Side-chain replacements in a nanobody against a DUF7344 domain-containing protein

The target is a DUF7344 domain-containing protein from Halobacteriales: MERPPASATMDLSLEDALDCLSNKRRRHTIDIVDASDEPLSLSAVAERVAARQYDVDRDAVTGKQRKAVYTGLYQAHMGKLTAVDAVAFDERAKVLEPAENTAGLAHTLRWLRTQFSGGQRERPRP

The starting nanobody, numbered sequentially along its chain, is: QVQLVESGGGSVQAGGSLRLSCAASGSDKRTLRMGWYRQAPGKQRELVAAISSYGYAKYADFVKGRFTISRDNAKNTVYLQMNSLKPEDTAVYYCKAYIYYYDSGSSFDEYWGQGTQVTVSS

Computed backbone of the complex, before any changes:
Amino acid sequence: MERPPASATMDLSLEDALDCLSNKRRRHTIDIVDASDEPLSLSAVAERVAARQYDVDRDAVTGKQRKAVYTGLYQAHMGKLTAVDAVAFDERAKVLEPAENTAGLAHTLRWLRTQFSGGQRERPRP
Amino acid sequence: QVQLVESGGGSVQAGGSLRLSCAASGSDKRTLRMGWYRQAPGKQRELVAAISSYGYAKYADFVKGRFTISRDNAKNTVYLQMNSLKPEDTAVYYCKAYIYYYDSGSSFDEYWGQGTQVTVSS
């Protein structure tokens, strides 16, 4: 048996997918991991998420901003992301890679954003 | 200290198949994303396929379902099953792996194999 049929749906309930995607930092993390051609350290992900959250270039992300995002990702979000295979996370190495549902969730998210971004700004978050 | 040991290259007729293997040797390490690149004479090295440590695979557009990448994490080995080979698949195929050293904290680096020749005759 070579490969499963192309275009299989995710083995993930709608409720779990929506819960995973309900937080901005988790959404950014999924996009970043899906787009990457290499493994990413949690520090690298935190920098890129901070750039998106604070709307600055990556080289303008401050150490304080990166540390805040890092801590939030590690303490609050990584468990939720891994529980639904949105990313794979090696706890010892602090490295993220794509997992079973990364691509499916990233595609879903990009589609969802087209339904909400036409003609209005995303609402600021705390 | 880490070596990527490639095998399975060779010559085949168009329409034939080959299976490439690449094992990461050495101790006290973990392989992350592994993959295959190729370089034909006069061309730049290009991605063929890559697979994460969780098994998520990515393929170049030119593969078009003809190749399948897989891995055995217990053996730190990546495979490329190449079917329906065409003369334009002739190239040197390189294994690439990102490898994490347990004693370095969050440090990892990329490693390349020496390459294996694949030749597809008309």

All structures and effects on binding described here are computed, not measured.

Round 1 makes Y56P + Y102F, which is predicted to boost binding. In CDR2, Tyr56 lies against the target's Pro98 and Ala103, whereas the compact proline rests on Ala99. In CDR3, Phe102 keeps the tyrosine's contact with target Arg92, suggesting that the hydroxyl is dispensable. Neither replacement can be credited alone, and the pair becomes the incumbent.

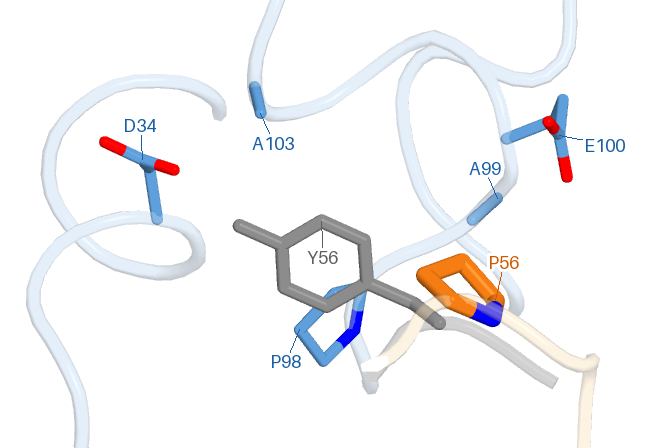
Y56P near target Pro98, Ala99 and Ala103, with the old side chain gray, the new one orange and target residues blue. Dashes in these pictures mark polar contacts in a single prediction; only those that persist from model to model count as bonds in the text.

In round 2, L32D + P56L is predicted to bind worse. Leu56 spans target Pro98, Ala99 and Glu100, but Asp32 in CDR1 gives up the leucine's packing on target Pro39 and Glu97. The pose shifts, and binder Arg30 loses its salt bridge to target Asp90. A carboxylate is probably unwelcome on so acidic a surface.

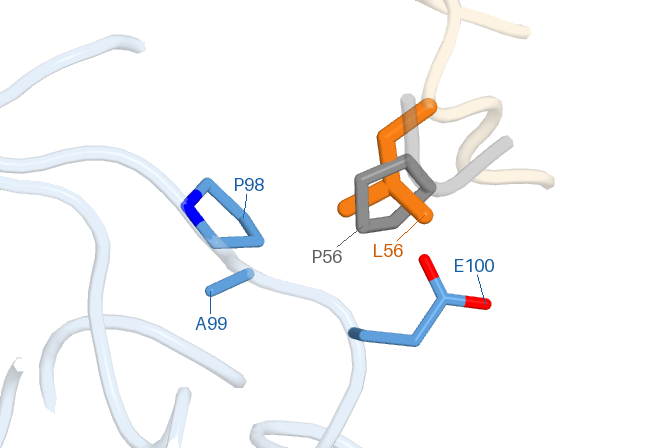
P56L beside target Pro98, Ala99 and Glu100.

The calculation strongly disfavors R30Q + L32M in round 3. Glutamine removes the charge that pairs with target Asp90, and methionine puts a more flexible chain where leucine meets target Pro39 and Glu97. No reliable pose emerges, so the new contacts are unknown.

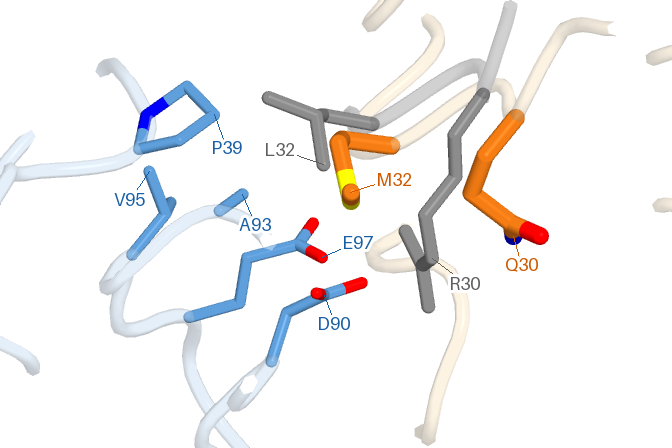
R30Q + L32M with target Pro39, Asp90 and Glu97.

Round 4 tries R33Y in CDR1, and it is predicted to boost binding greatly. Arg33 lies on target Asp37 and Pro39 and hydrogen-bonds to the Asp37 backbone. Tyrosine loses that bond but extends the packing to Glu38 and Pro98, keeping the bond from its own backbone to target Glu97. Binder Arg30 also gains a salt bridge to Glu97. Despite the nearby acids, a broad ring between the target's prolines seems more useful here than a positive charge. This is the new incumbent.

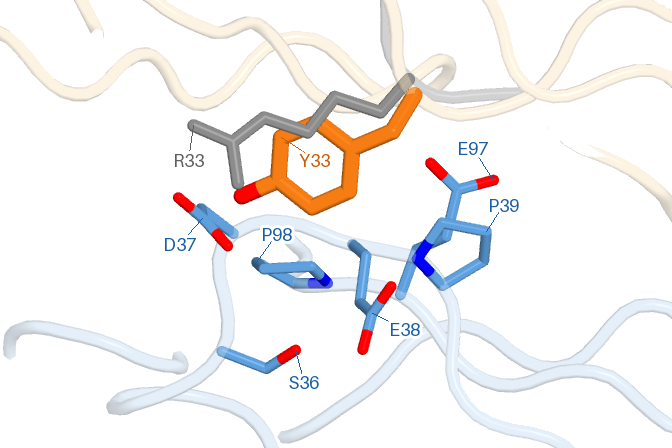
R33Y among target Asp37, Glu38, Pro39, Glu97 and Pro98.

With R30G + F108W, round 5 is predicted to bind much worse. In CDR3, Trp108 retains the phenylalanine's contacts with target Pro39 and Val95 and adds Ser41. Glycine, however, forfeits the salt bridges to target Asp90 and Glu97, the likelier cost, although the larger ring could contribute.

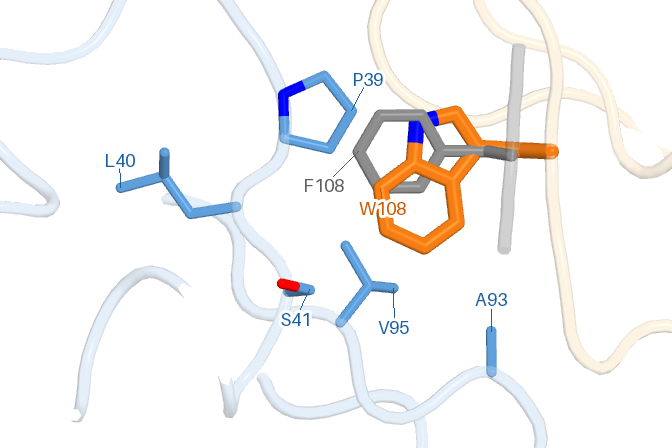
F108W beside target Pro39, Ser41 and Val95.

Round 6, R30Y + S52N, is heavily disfavored by the calculation and yields no trustworthy pose. Tyrosine cannot reproduce the arginine's ion pairs with target Asp90 and Glu97. Asparagine may also be too large for CDR2 position 52, where serine sits against target Pro98 and hydrogen-bonds to its backbone.

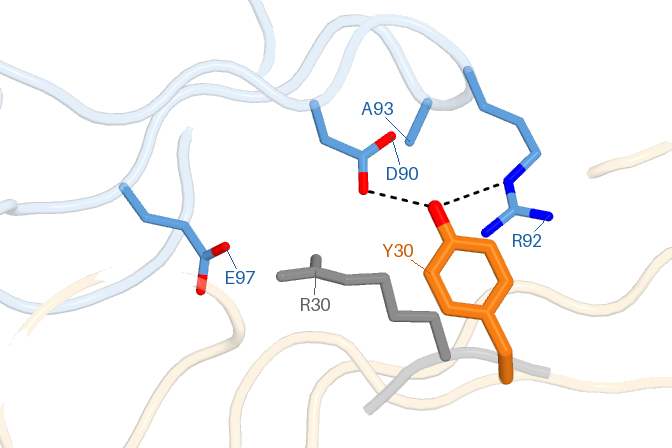
R30Y near target Asp90 and Glu97.

Y33W + Y54H, in round 7, is predicted to diminish binding. Trp33 covers the same target surface as tyrosine, adding packing on Glu97 and a hydrogen bond to the Glu38 backbone. In CDR2, His54 keeps the tyrosine's contact with target Ala88 but not with Glu97, and binder Arg30 loses its bridge to Glu97. The indole's extra contacts do not carry the pair, though either replacement could be responsible.

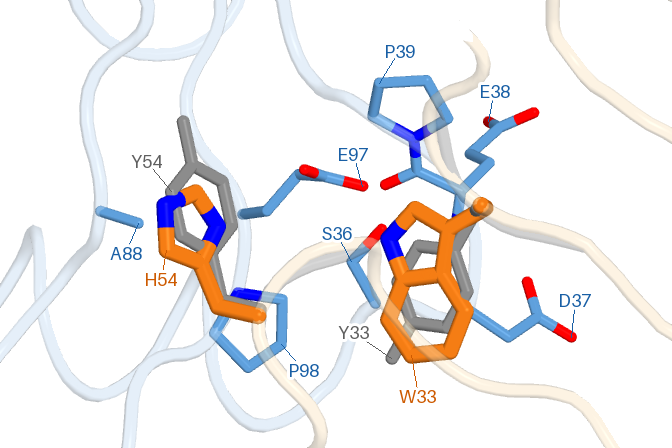
Y33W + Y54H with target Glu38, Pro39, Ala88 and Glu97.

Round 8 brings S53R + Y98M, for which the predicted binding is far worse. In the incumbent, Ser53 of CDR2 hydrogen-bonds to target Glu97 through both backbone and side chain, while Tyr98 of CDR3 bonds to target Glu38 and packs against Glu38 and Pro39. Both hydroxyls disappear, and the complex cannot be modelled with confidence.

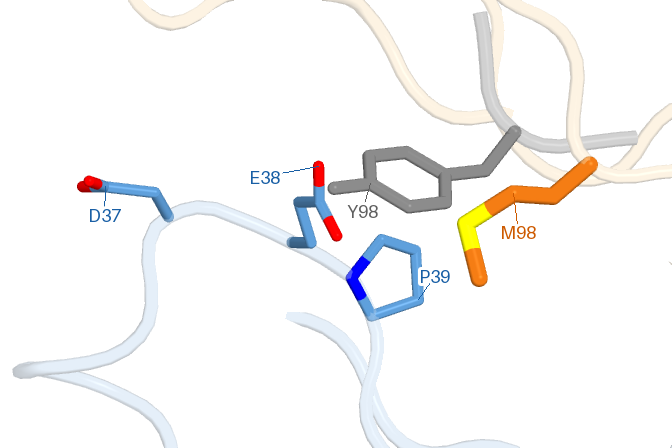
Y98M near target Asp37, Glu38 and Pro39.

In round 9, S53W + Y59L is predicted to diminish binding sharply. Binder position 59 only grazes target Met1 and Glu2 with either side chain. Trp53 keeps the backbone bond to target Glu97 but loses the side-chain bond, and binder Arg30 lets go of the same glutamate. That points to the serine as the more important loss.

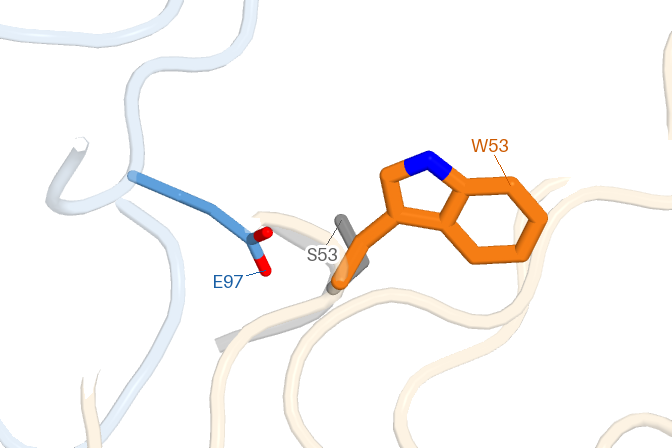
S53W beside target Glu97.

S53H + P56V is strongly disfavored by the calculation in round 10. Valine packs on target Pro98 and Ala99 just as proline does. Histidine, though polar, fails to replace the serine's side-chain bond to target Glu97. Binder Arg30 again loses Glu97, and Ser52 loses its hold on target Pro98. Bulk at position 53 appears to unsettle its neighbors.

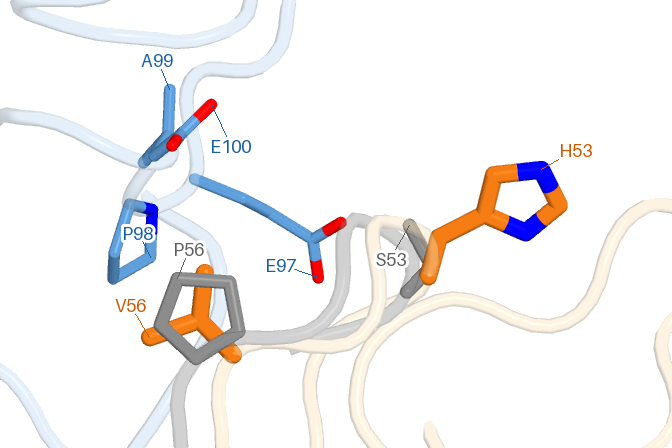
S53H + P56V with target Glu97, Pro98 and Ala99.

Round 11 combines Y54I + F108H and is predicted to bind much worse. A branched aliphatic chain replaces the ring on target Ala88 and Glu97, and a smaller, polar ring replaces the phenyl on target Pro39 and Val95. The pose is too uncertain to show which matters more.

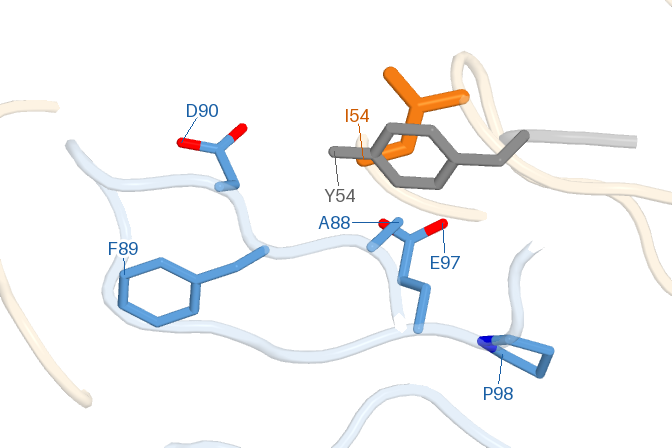
Y54I near target Ala88 and Glu97.

Y54G + F108K, in round 12, is predicted to diminish binding greatly. Gly54 has no side chain to lay on target Ala88 and Glu97, and Lys108 only brushes target Pro39, leaving Val95 behind. A salt bridge forms between binder Asp28 and target Arg92, but it apparently cannot make up for the missing aromatic packing.

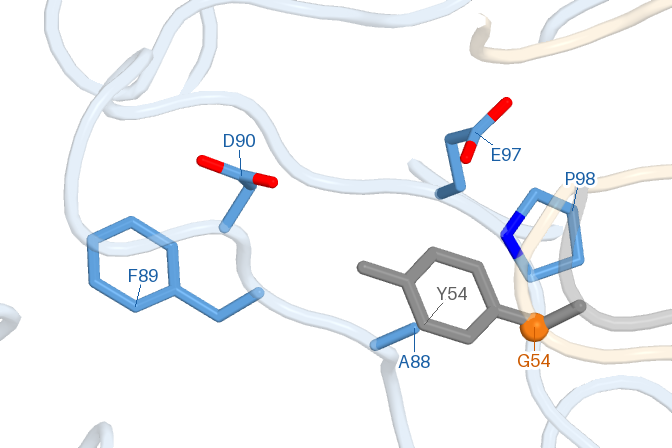
Y54G near target Ala88, Glu97 and Pro98.

Round 13 makes Y100P + F108Y, which is predicted to bind better. Tyr108 stays on target Pro39 and gains a hydrogen bond to its backbone, while giving up Val95. In CDR3, Pro100 abandons the tyrosine's packing on target Arg92 and scarcely reaches Ala93, which binder Phe102 now covers. The new bond may help, as may a stiffer loop or the loss of a like-charge approach between binder Asp61 and target Glu2. Both replacements pass into the incumbent.

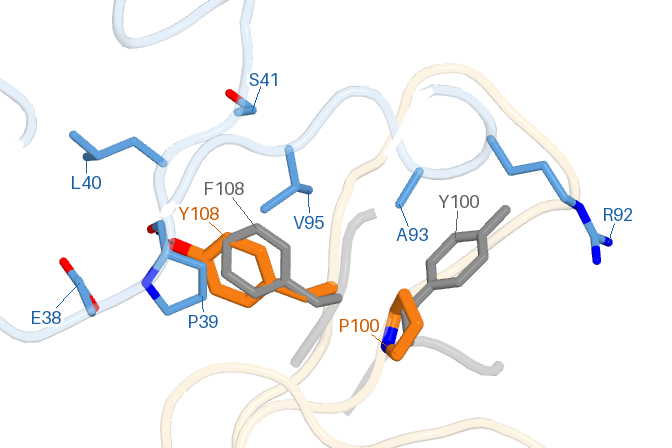
Y100P + F108Y with target Pro39, Arg92, Ala93 and Val95.

In round 14, the calculation heavily disfavors P56K + F102V. Lys56 keeps target Pro98 but loses Ala99, and forms no salt bridge with nearby Glu100. Val102 makes no lasting contact, probably being too short to reach target Arg92 and Ala93 as phenylalanine does.

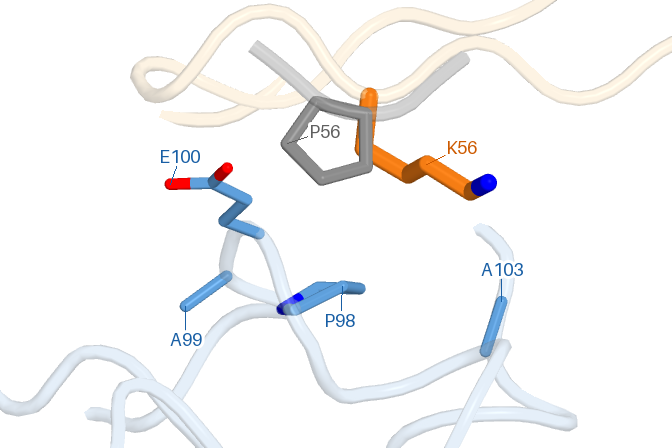
P56K near target Pro98, Ala99 and Glu100.

Round 15, Y33T + S53N, is predicted to bind far worse. Thr33 adds a hydrogen bond to target Glu97, but its packing shrinks to Pro39, and the bond that the incumbent's tyrosine makes to the target's Ser36 backbone disappears. Asn53 retains only the backbone bond to Glu97, so even a modestly larger polar residue does not reproduce the serine's contacts.

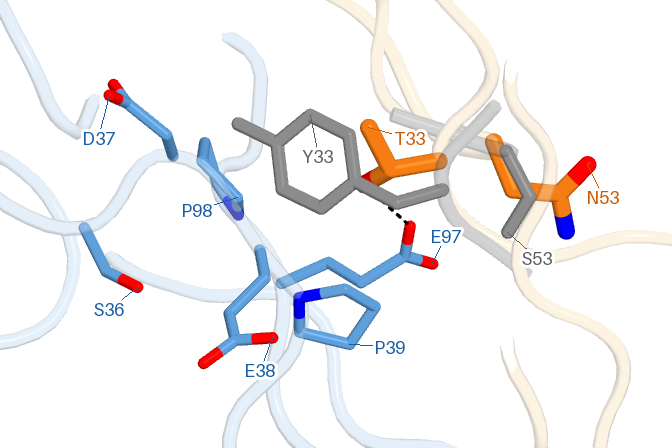
Y33T + S53N with target Ser36, Pro39, Glu97 and Pro98.

Round 16 makes the reversion Y33R, which is predicted to diminish binding markedly. Arginine bonds to the target's Asp37 backbone instead of that of Ser36 and no longer packs on Glu38 or Pro98. Binder Tyr98 loses its bond to target Glu38, and a salt bridge from binder Lys58 to target Asp37 does not compensate. The preference for tyrosine thus holds in this background too.

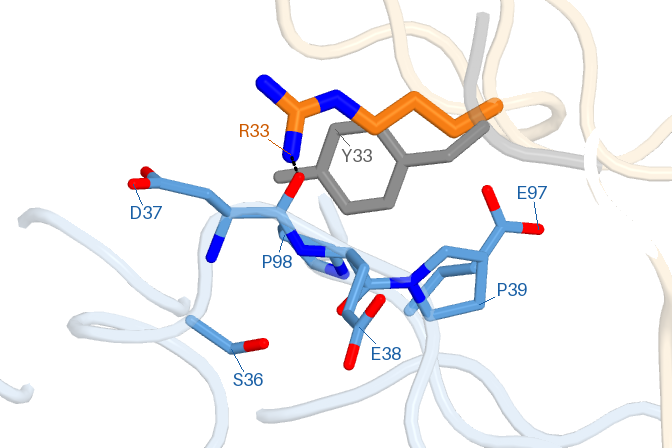
Y33R among target Ser36, Asp37, Glu38, Pro39 and Pro98.

The best design is the incumbent from round 13, carrying R33Y + Y56P + Y100P + Y102F + F108Y. It has a confidently modelled interface and is predicted to bind far better than the starting nanobody. Its sequence is: QVQLVESGGGSVQAGGSLRLSCAASGSDKRTLYMGWYRQAPGKQRELVAAISSYGPAKYADFVKGRFTISRDNAKNTVYLQMNSLKPEDTAVYYCKAYIPYFDSGSSYDEYWGQGTQVTVSS

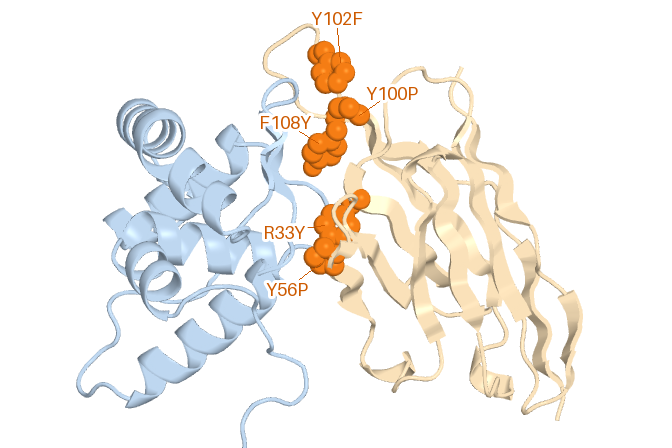
The final complex, with the target pale blue, the binder pale orange and the side chains that differ from the start as orange spheres.

Against this target, the predictions favor aromatic cover for the loop from Ser36 to Pro39 and closely fitted polar contacts around Glu97. The firmest preference, and the only one tested in isolation, is for tyrosine over arginine at binder position 33, lying across target Pro39 and Pro98. The binder's Leu32, Tyr98 and Tyr108 also gather on Pro39, with the tyrosines hydrogen-bonding to target Glu38 and the Pro39 backbone, respectively.

The other preferences are inferred from paired replacements. On the binder, the calculation favors arginine at 30 to pair with target Asp90 and Glu97, and small serines at 52 and 53 to bond with the target's Pro98 backbone and Glu97. It also favors tyrosine at 54 over target Ala88, proline at 56 on target Pro98 and Ala99, and phenylalanine at 102 against target Arg92 and Ala93, with proline accepted at 100. The changes to avoid are neutralizing position 30, putting an acid at 32, enlarging 53, and trading the interface rings for smaller or charged side chains. Although the surface is acidic, none of the designs that add a positive charge is predicted to bind better.